# Nanobody variants against EutN

Target, the bacterial ethanolamine utilization protein EutN: MTLCRVTGSVTTTIKHESLRGKTLLVCQPIDPATGADRGKTMVAVDTVQAGVGDTVLVLDEGTAARKILGEPAAPIRTVITAIVDTVIVDGA

Starting nanobody: EVQLVESGGGLVQPGGSLRLSCAASGFTYESLYEYWVRQAPGKGLEWVSEIDVGNGDTKYPQSVRGRFTISRDNAKNTLYLQMNSLRPEDTAVYYCAKAELEPLSPLRVRLYIVRGQGTLVTVSS

Folding the sequences together gives this model.
């Protein structure tokens, strides 16, 4: 799973039936300790009611993502699985 | 409380190799990532490698790619960094770190970043 910050949302017409009514968020991978950006942004299906500015865990594994969504044939590889309420850095 | 202890640092010539180890003691939550950062004299922290504990995927910045290898021994719960083709600019204190997940509710977690005290690597002639 990848630690990300939600940086935006996708507001497009979704033609695949398995994606209807699902929220897609833009996720920027970040360094857990510093919060600095690292790597390419990804689009993930939100299952946790995250918003822009939230820190989240993103699963990028197609079989597990389809199982979490209950969509065995869906073209979905990435899912937001949790909101990170706090980050505690060693003794803080 | 978890404590991380790095070992394997020391003085090495340019082009040489070192293997760093990181042992955990005390109570631990499930790890999301285990990783190495370094701090050169007078500089900030620089990330140098990461392993996703769930799937074994590894990541490296360009500055160390092809020279450094992160690995885990699951049986010993020990993290390693193999450093090859060392250069003077690799001189730093190296820290191991873990991002641990405390479940708070079905949808929410707390992330603990735990870091050790570091081990010094000096690369010079």
């Amino acid at each position: 799973m990848t630690l990300c910050r939600v940086t935006g949302s996708v507001t497009t017409t979704i033609k695949h039936e398995s994606l209807r009514g699902k929220t897609l968020l833009v996720c920027q991978p970040i360094d857990p300790a510093t919060g600095a950006d690292r790597g390419k942004t990804m689009v993930a299906v939100d299952t946790v009611q995250a918003g822009v500015g939230d820190t989240v865990l993103v699963l990028d594994e197609g079989t597990a993502a389809r199982k979490i969504l209950g969509e065995p044939a869906a073209p979905i590889r990435t899912v937001i699985t949790a909101i990170v309420d706090t980050v505690i850095v060693d003794g803080a | 409380e978890v404590q991380l202890v790095e070992s394997g640092g020391g003085l090495v010539q340019p082009g040489g190799s070192l293997r760093l180890s990181c042992a955990a003691s005390g109570f631990t939550y499930e790890s999301l990532y285990e990783y190495w950062v370094r701090q050169a004299p007078g500089k900030g922290l620089e990330w140098v490698s990461e392993i996703d504990v769930g799937n074994g995927d590894t990541k490296y910045p360009q500055s160390v790619r092809g020279r450094f290898t992160i690995s885990r021994d699951n049986a010993k719960n020990t993290l390693y960094l193999q450093m090859n083709s060392l250069r003077p600019e690799d001189t730093a204190v190296y820290y191991c770190a873990k991002a641990e997940l405390e479940p708070l509710s079905p949808l929410r977690v707390r992330l603990y970043i735990v870091r050790g005290q570091g081990t010094l690597v000096t690369v010079s002639s």

The site centres on the target's Ala82 to Asp90, mostly strand, with its Met1 to Leu3, Pro32, Ala33, Arg38, Val48 and Leu57 nearby. The binder's CDR3 runs alongside that stretch, pairing backbone to backbone, while CDR1 and CDR2 meet the target's N-terminus, Pro32 and Arg38. Residues are numbered sequentially along each chain, not by an antibody scheme.

All structures and outcomes here are computed, and none has been tested experimentally. Each candidate is compared with the template, the best design up to that point.

1. The first edit is E30I, in CDR1, and the predicted outcome is essentially no change in binding. Neither glutamate nor isoleucine keeps in contact with the target, which may be why trading a charge for a hydrophobic group matters so little. The starting design remains the template.

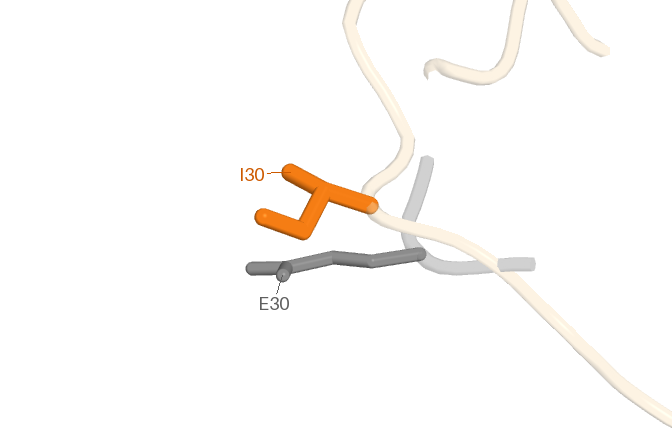
E30I, with no target residue near enough to draw; close-ups show the old side chain in gray, the new in orange and target residues in blue. These views use one predicted model apiece and draw its polar contacts as dashes; the text follows the consensus of the predictions, so the two can differ.

2. According to the prediction, I113W in CDR3 makes the binder better at holding the target. Tryptophan lies against the target's Pro32, Ala33 and Val89, as isoleucine does, although the backbone hydrogen bonds to target Ile88 and Asp90 are not seen in this model. The broad ring probably covers the nonpolar patch more fully. This candidate becomes the template.

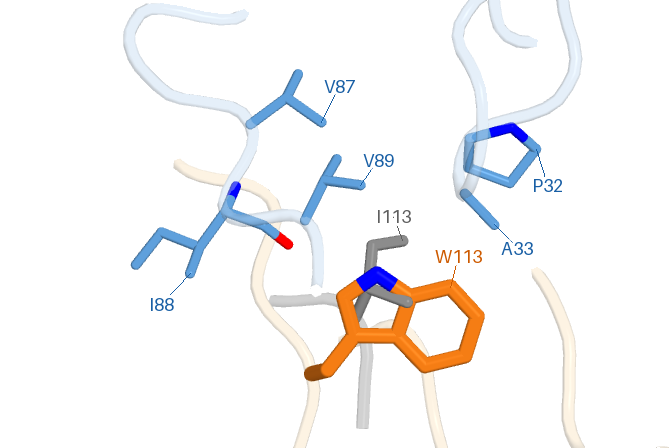
I113W with target Pro32, Ala33 and Val89.

3. With R108G in CDR3, the binder is expected to bind far less strongly. Arginine rests on the target's Ile83 and Asp85 and forms a salt bridge with the latter, whereas the glycine candidate cannot be placed reliably. Losing those contacts and loosening the backbone may both contribute.

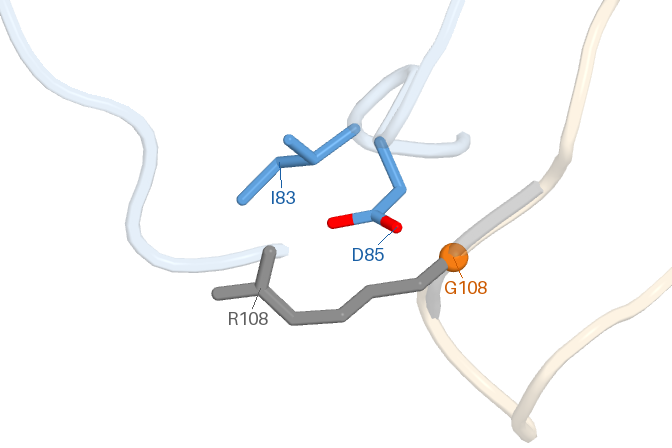
R108G with target Ile83 and Asp85.

4. V109A, in CDR3, is flagged as probably looser than the template in the prediction. Valine touches the target's Leu57, Ala82 and Val84 while its backbone pairs with target Ile83 and Asp85. Alanine yields no dependable bound arrangement, suggesting that a methyl group is too small for this hydrophobic surface.

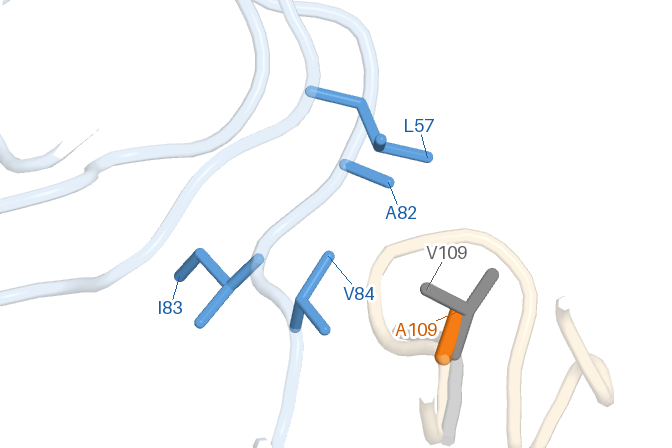
V109A with target Leu57, Ala82, Ile83 and Val84.

5. For the L111A candidate, computed binding strength shrinks sharply. This CDR3 leucine sits against the target's Leu3 and Val87, between backbone hydrogen bonds to target Thr86 and Ile88. With alanine the binder's placement is uncertain, so the strand pairing seems to need support from a larger nonpolar side chain.

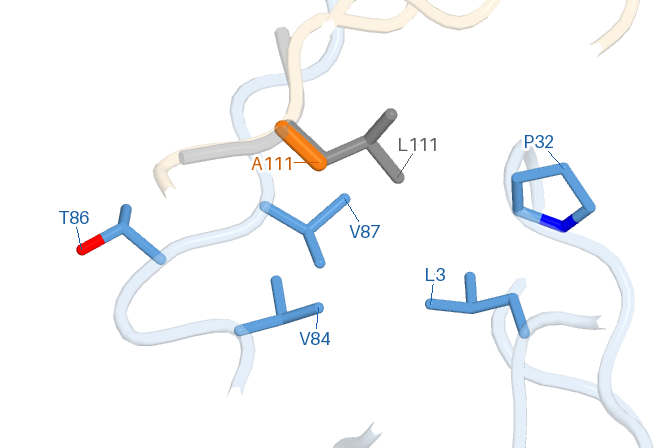
L111A with target Leu3, Thr86 and Val87.

6. The binder bearing Y112H, in CDR3, is predicted to perform like the template. Histidine keeps tyrosine's contact with the target's Ile88 and adds a hydrogen bond to target Asp90, while binder Leu111 loses touch with target Leu3. The gain and loss may offset each other. Tyr112 stays.

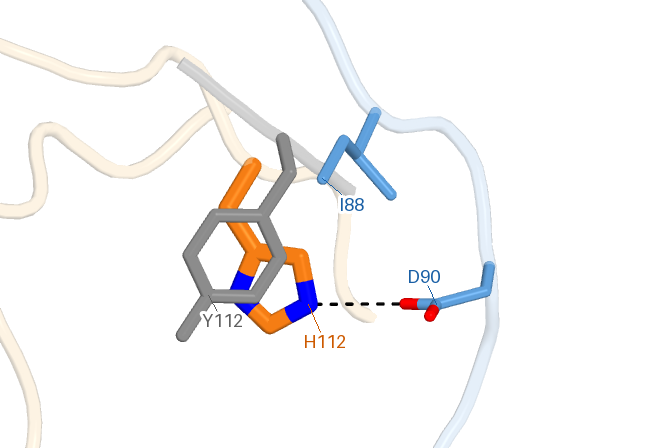
Y112H with target Ile88 and Asp90.

7. The edit R108H leaves modelled binding about unchanged. Histidine still leans on the target's Ile83 and Asp85, with a hydrogen bond replacing the salt bridge. Set beside the glycine result, this suggests that a sizeable polar side chain suffices without a full positive charge. The template keeps arginine.

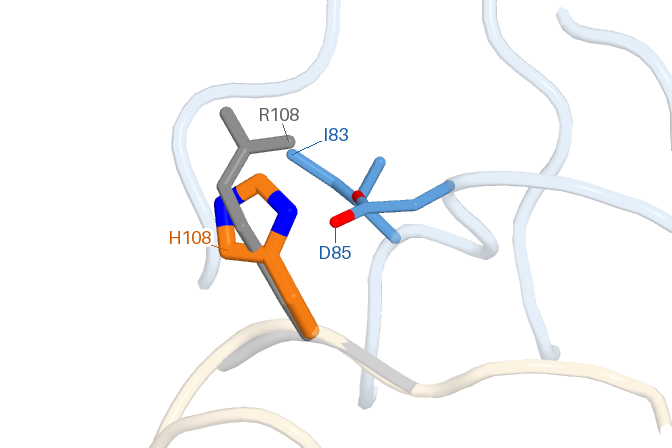
R108H with target Ile83 and Asp85.

8. By the prediction, E34D in CDR1 improves the binder's hold. Neither acid has a lasting target contact, but the binder's flanking residues gain some: Tyr33 hydrogen bonds to the backbone of target Met1, and Tyr35 meets target Pro32. The shorter side chain may act indirectly, by letting its neighbours settle. The edit is carried forward.

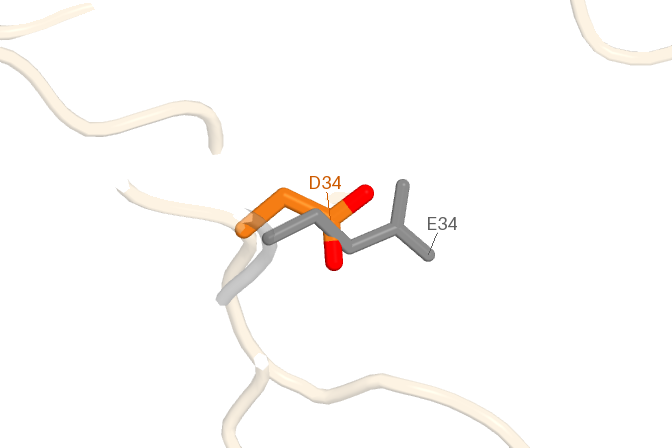
E34D, with no target residue close enough to show.

9. Edited by W113Y, the binder is expected to bind about as strongly. Both rings contact the target's Ala33 and Val89, and here both residues pair through the backbone with target Ile88 and Asp90. Either aromatic appears adequate, and tryptophan remains.

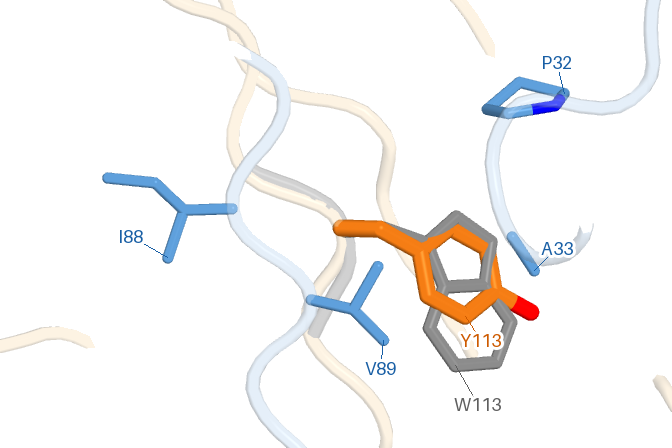
W113Y with target Pro32, Ala33, Ile88 and Val89.

10. The prediction flags Y112L as probably much looser than the template. Tyrosine lies against the target's Ile88, but leucine finds no stable partner. Hydrophobic character alone apparently cannot replace the flat ring that tyrosine and histidine share.

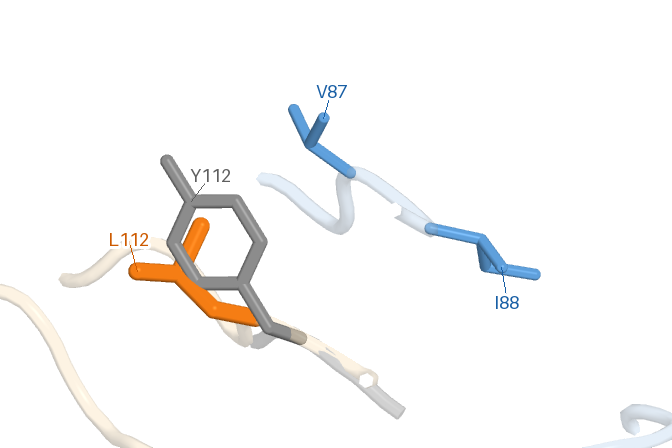
Y112L with target Val87 and Ile88.

11. For the Y112R candidate, predicted binding weakens. Arginine gives up the contact with target Ile88. Binder Tyr35 and Leu111 also part from target Pro32 and Leu3 respectively, though binder Val109 picks up target Leu57. A flexible, charged chain seems a poor substitute for the ring.

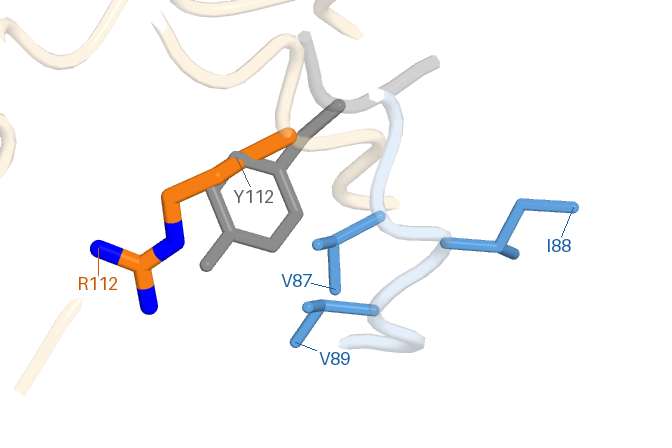
Y112R with target Val87, Ile88 and Val89.

12. The binder bearing W113G falls far short of the template in the prediction. Glycine has nothing to lay on the target's Ala33 and Val89, and no trustworthy complex emerges. Its flexibility may also unsettle the backbone pairing with target Ile88 and Asp90.

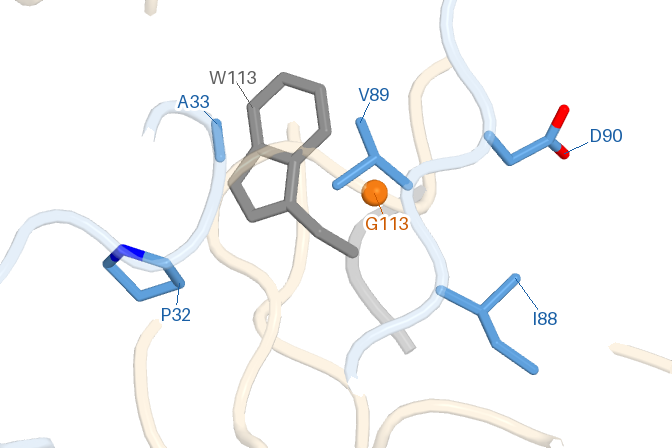
W113G laid onto the template's pose, with target Pro32, Ala33, Ile88, Val89 and Asp90.

13. The edit Y112I brings a steep decline in computed binding. Like leucine, isoleucine fails to keep the contact with target Ile88. Its branched side chain generally suits strands, so the result again points to a need for ring shape here.

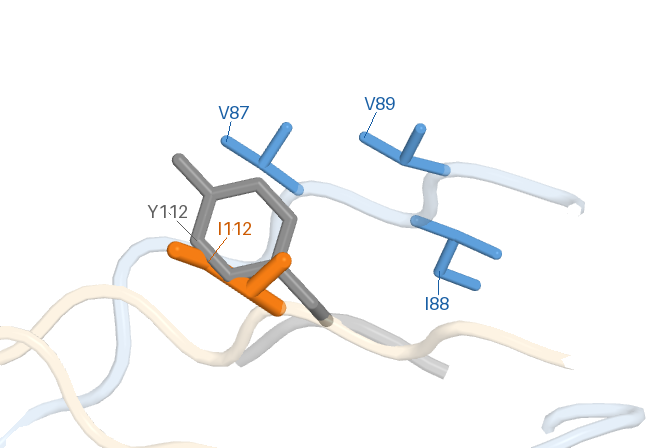
Y112I with target Val87, Ile88 and Val89.

14. According to the prediction, L101W in CDR3 makes the binder neither better nor worse at holding the target. Tryptophan retains leucine's contact with target Leu57 and also reaches target Met1, and binder Val109 joins it on Leu57. The added contacts bring no evident benefit, and leucine stays.

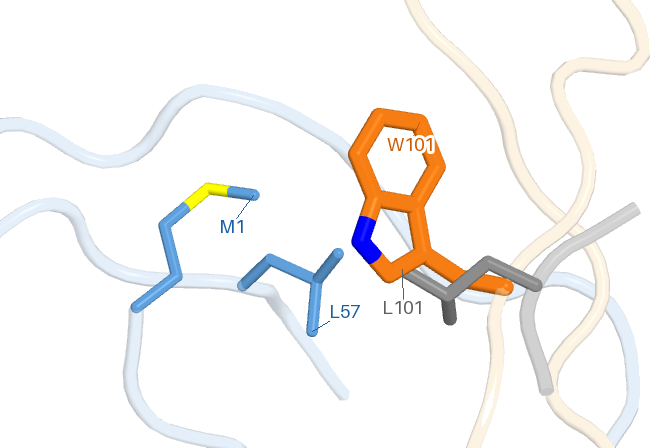
L101W with target Met1 and Leu57.

15. With K59F in CDR2, the binder is expected to bind much less strongly. Lysine sits near the target's Arg38, another positive charge, while phenylalanine makes no consistent contact. Removing that repulsion would ordinarily help, so the contacts do not explain the result.

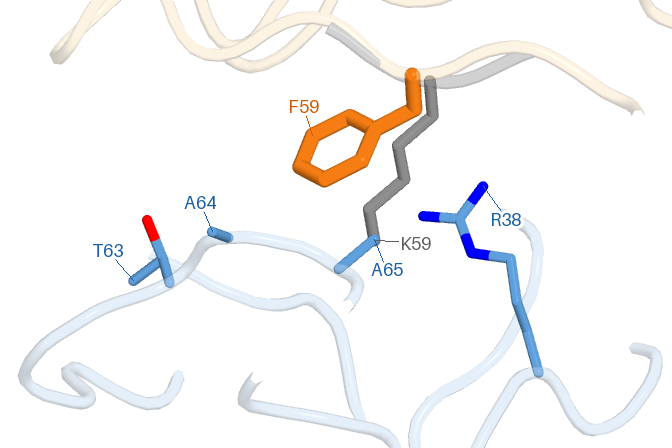
K59F with target Arg38, Thr63, Ala64 and Ala65.

16. Y33L, in CDR1, is flagged by the prediction as probably much tighter than the template. Tyrosine hydrogen bonds to the backbone of target Met1 and touches target Pro32, whereas leucine only grazes Met1. Elsewhere, binder Leu32 now reaches target Leu57, framework Trp47 meets target Arg38, and binder Lys59 hydrogen bonds to target Thr2. The smaller residue plausibly lets this face of the binder seat more closely. This candidate becomes the template.

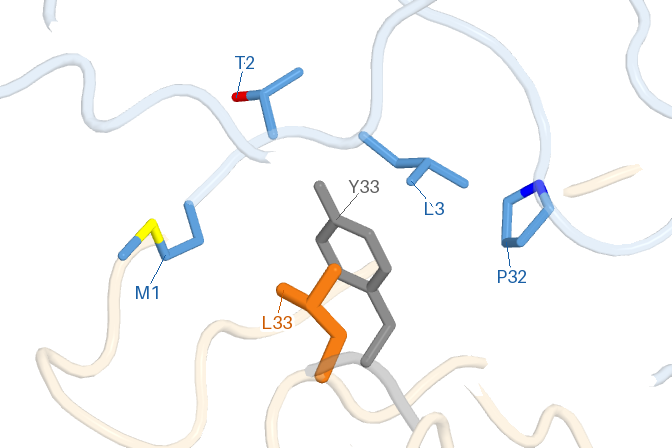
Y33L with target Met1, Thr2, Leu3 and Pro32.

17. For the Y35A candidate, modelled binding strength drops steeply. This CDR1 position loses its contact with target Pro32, which binder Leu33 and Trp113 engage instead. Binder Leu32, Trp47 and Asp52 also lose their respective contacts with target Leu57, Arg38 and Met1. The tyrosine may therefore brace the surrounding interface.

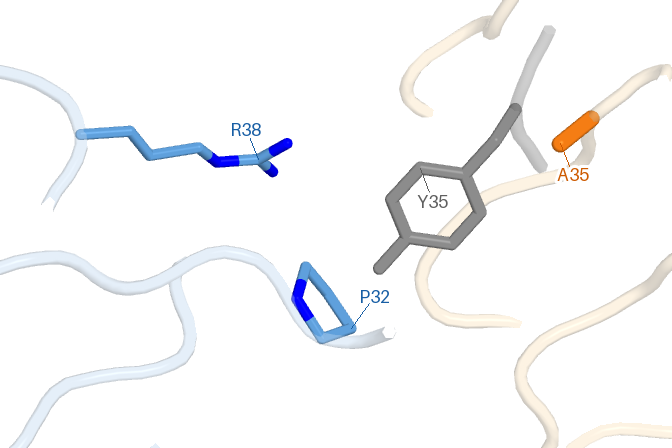
Y35A with target Pro32 and Arg38.

18. The binder bearing Y112R, now on the template with Leu33, is predicted to underperform by a wide margin. Arginine again loses target Ile88. Binder Leu32 leaves target Leu57, and binder Lys59 moves away from target Thr2 and Arg38. Undoing some of the contacts that came with Y33L may account for the larger penalty here.

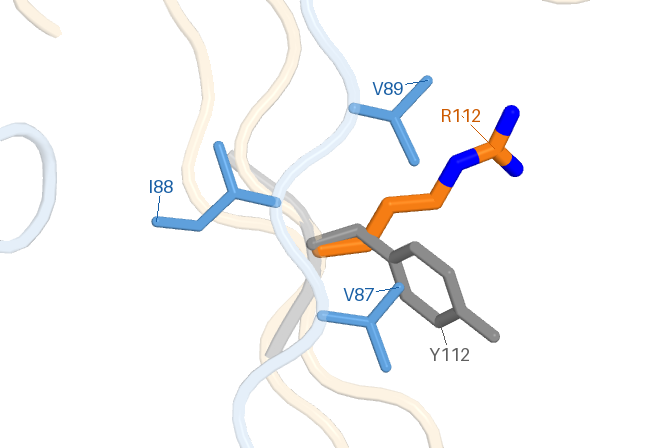
Y112R on the Leu33 template, with target Val87, Ile88 and Val89.

The best design overall is candidate 16, which carries Y33L, E34D and I113W. It is predicted to bind far better than the starting nanobody, and its interface is modelled with confidence.

Final sequence: EVQLVESGGGLVQPGGSLRLSCAASGFTYESLLDYWVRQAPGKGLEWVSEIDVGNGDTKYPQSVRGRFTISRDNAKNTLYLQMNSLRPEDTAVYYCAKAELEPLSPLRVRLYWVRGQGTLVTVSS

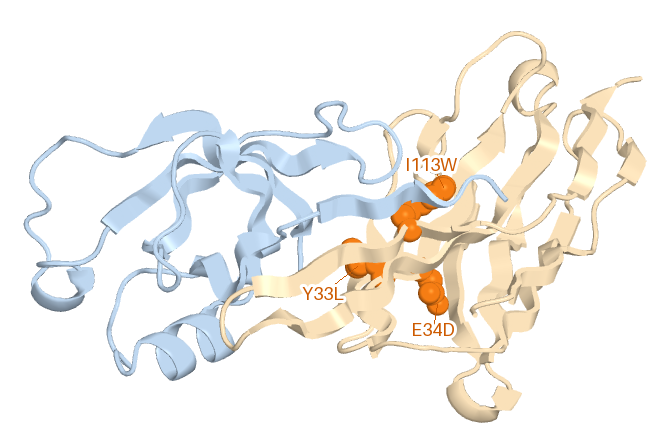
The final complex, with the target in pale blue, the binder in pale orange and side chains that differ from the start as orange spheres.

Against this target, the predictions favor a CDR3 that pairs its backbone along the target's Ile83 to Asp90 and supports that pairing with substantial side chains. Binder position 108 needs a polar group that can reach target Asp85, such as arginine or histidine. Val109 and Leu111 supply nonpolar bulk. Position 112 prefers a ring, tyrosine or histidine, against target Ile88, and position 113 does best with tryptophan or tyrosine over target Ala33 and Val89.

Outside CDR3, the predictions favor leucine over tyrosine at binder position 33, aspartate over glutamate at 34, tyrosine at 35 against target Pro32, and lysine over phenylalanine at 59. They argue against glycine at binder positions 108 and 113, alanine at 35, 109 and 111, and leucine, isoleucine or arginine in place of the ring at 112.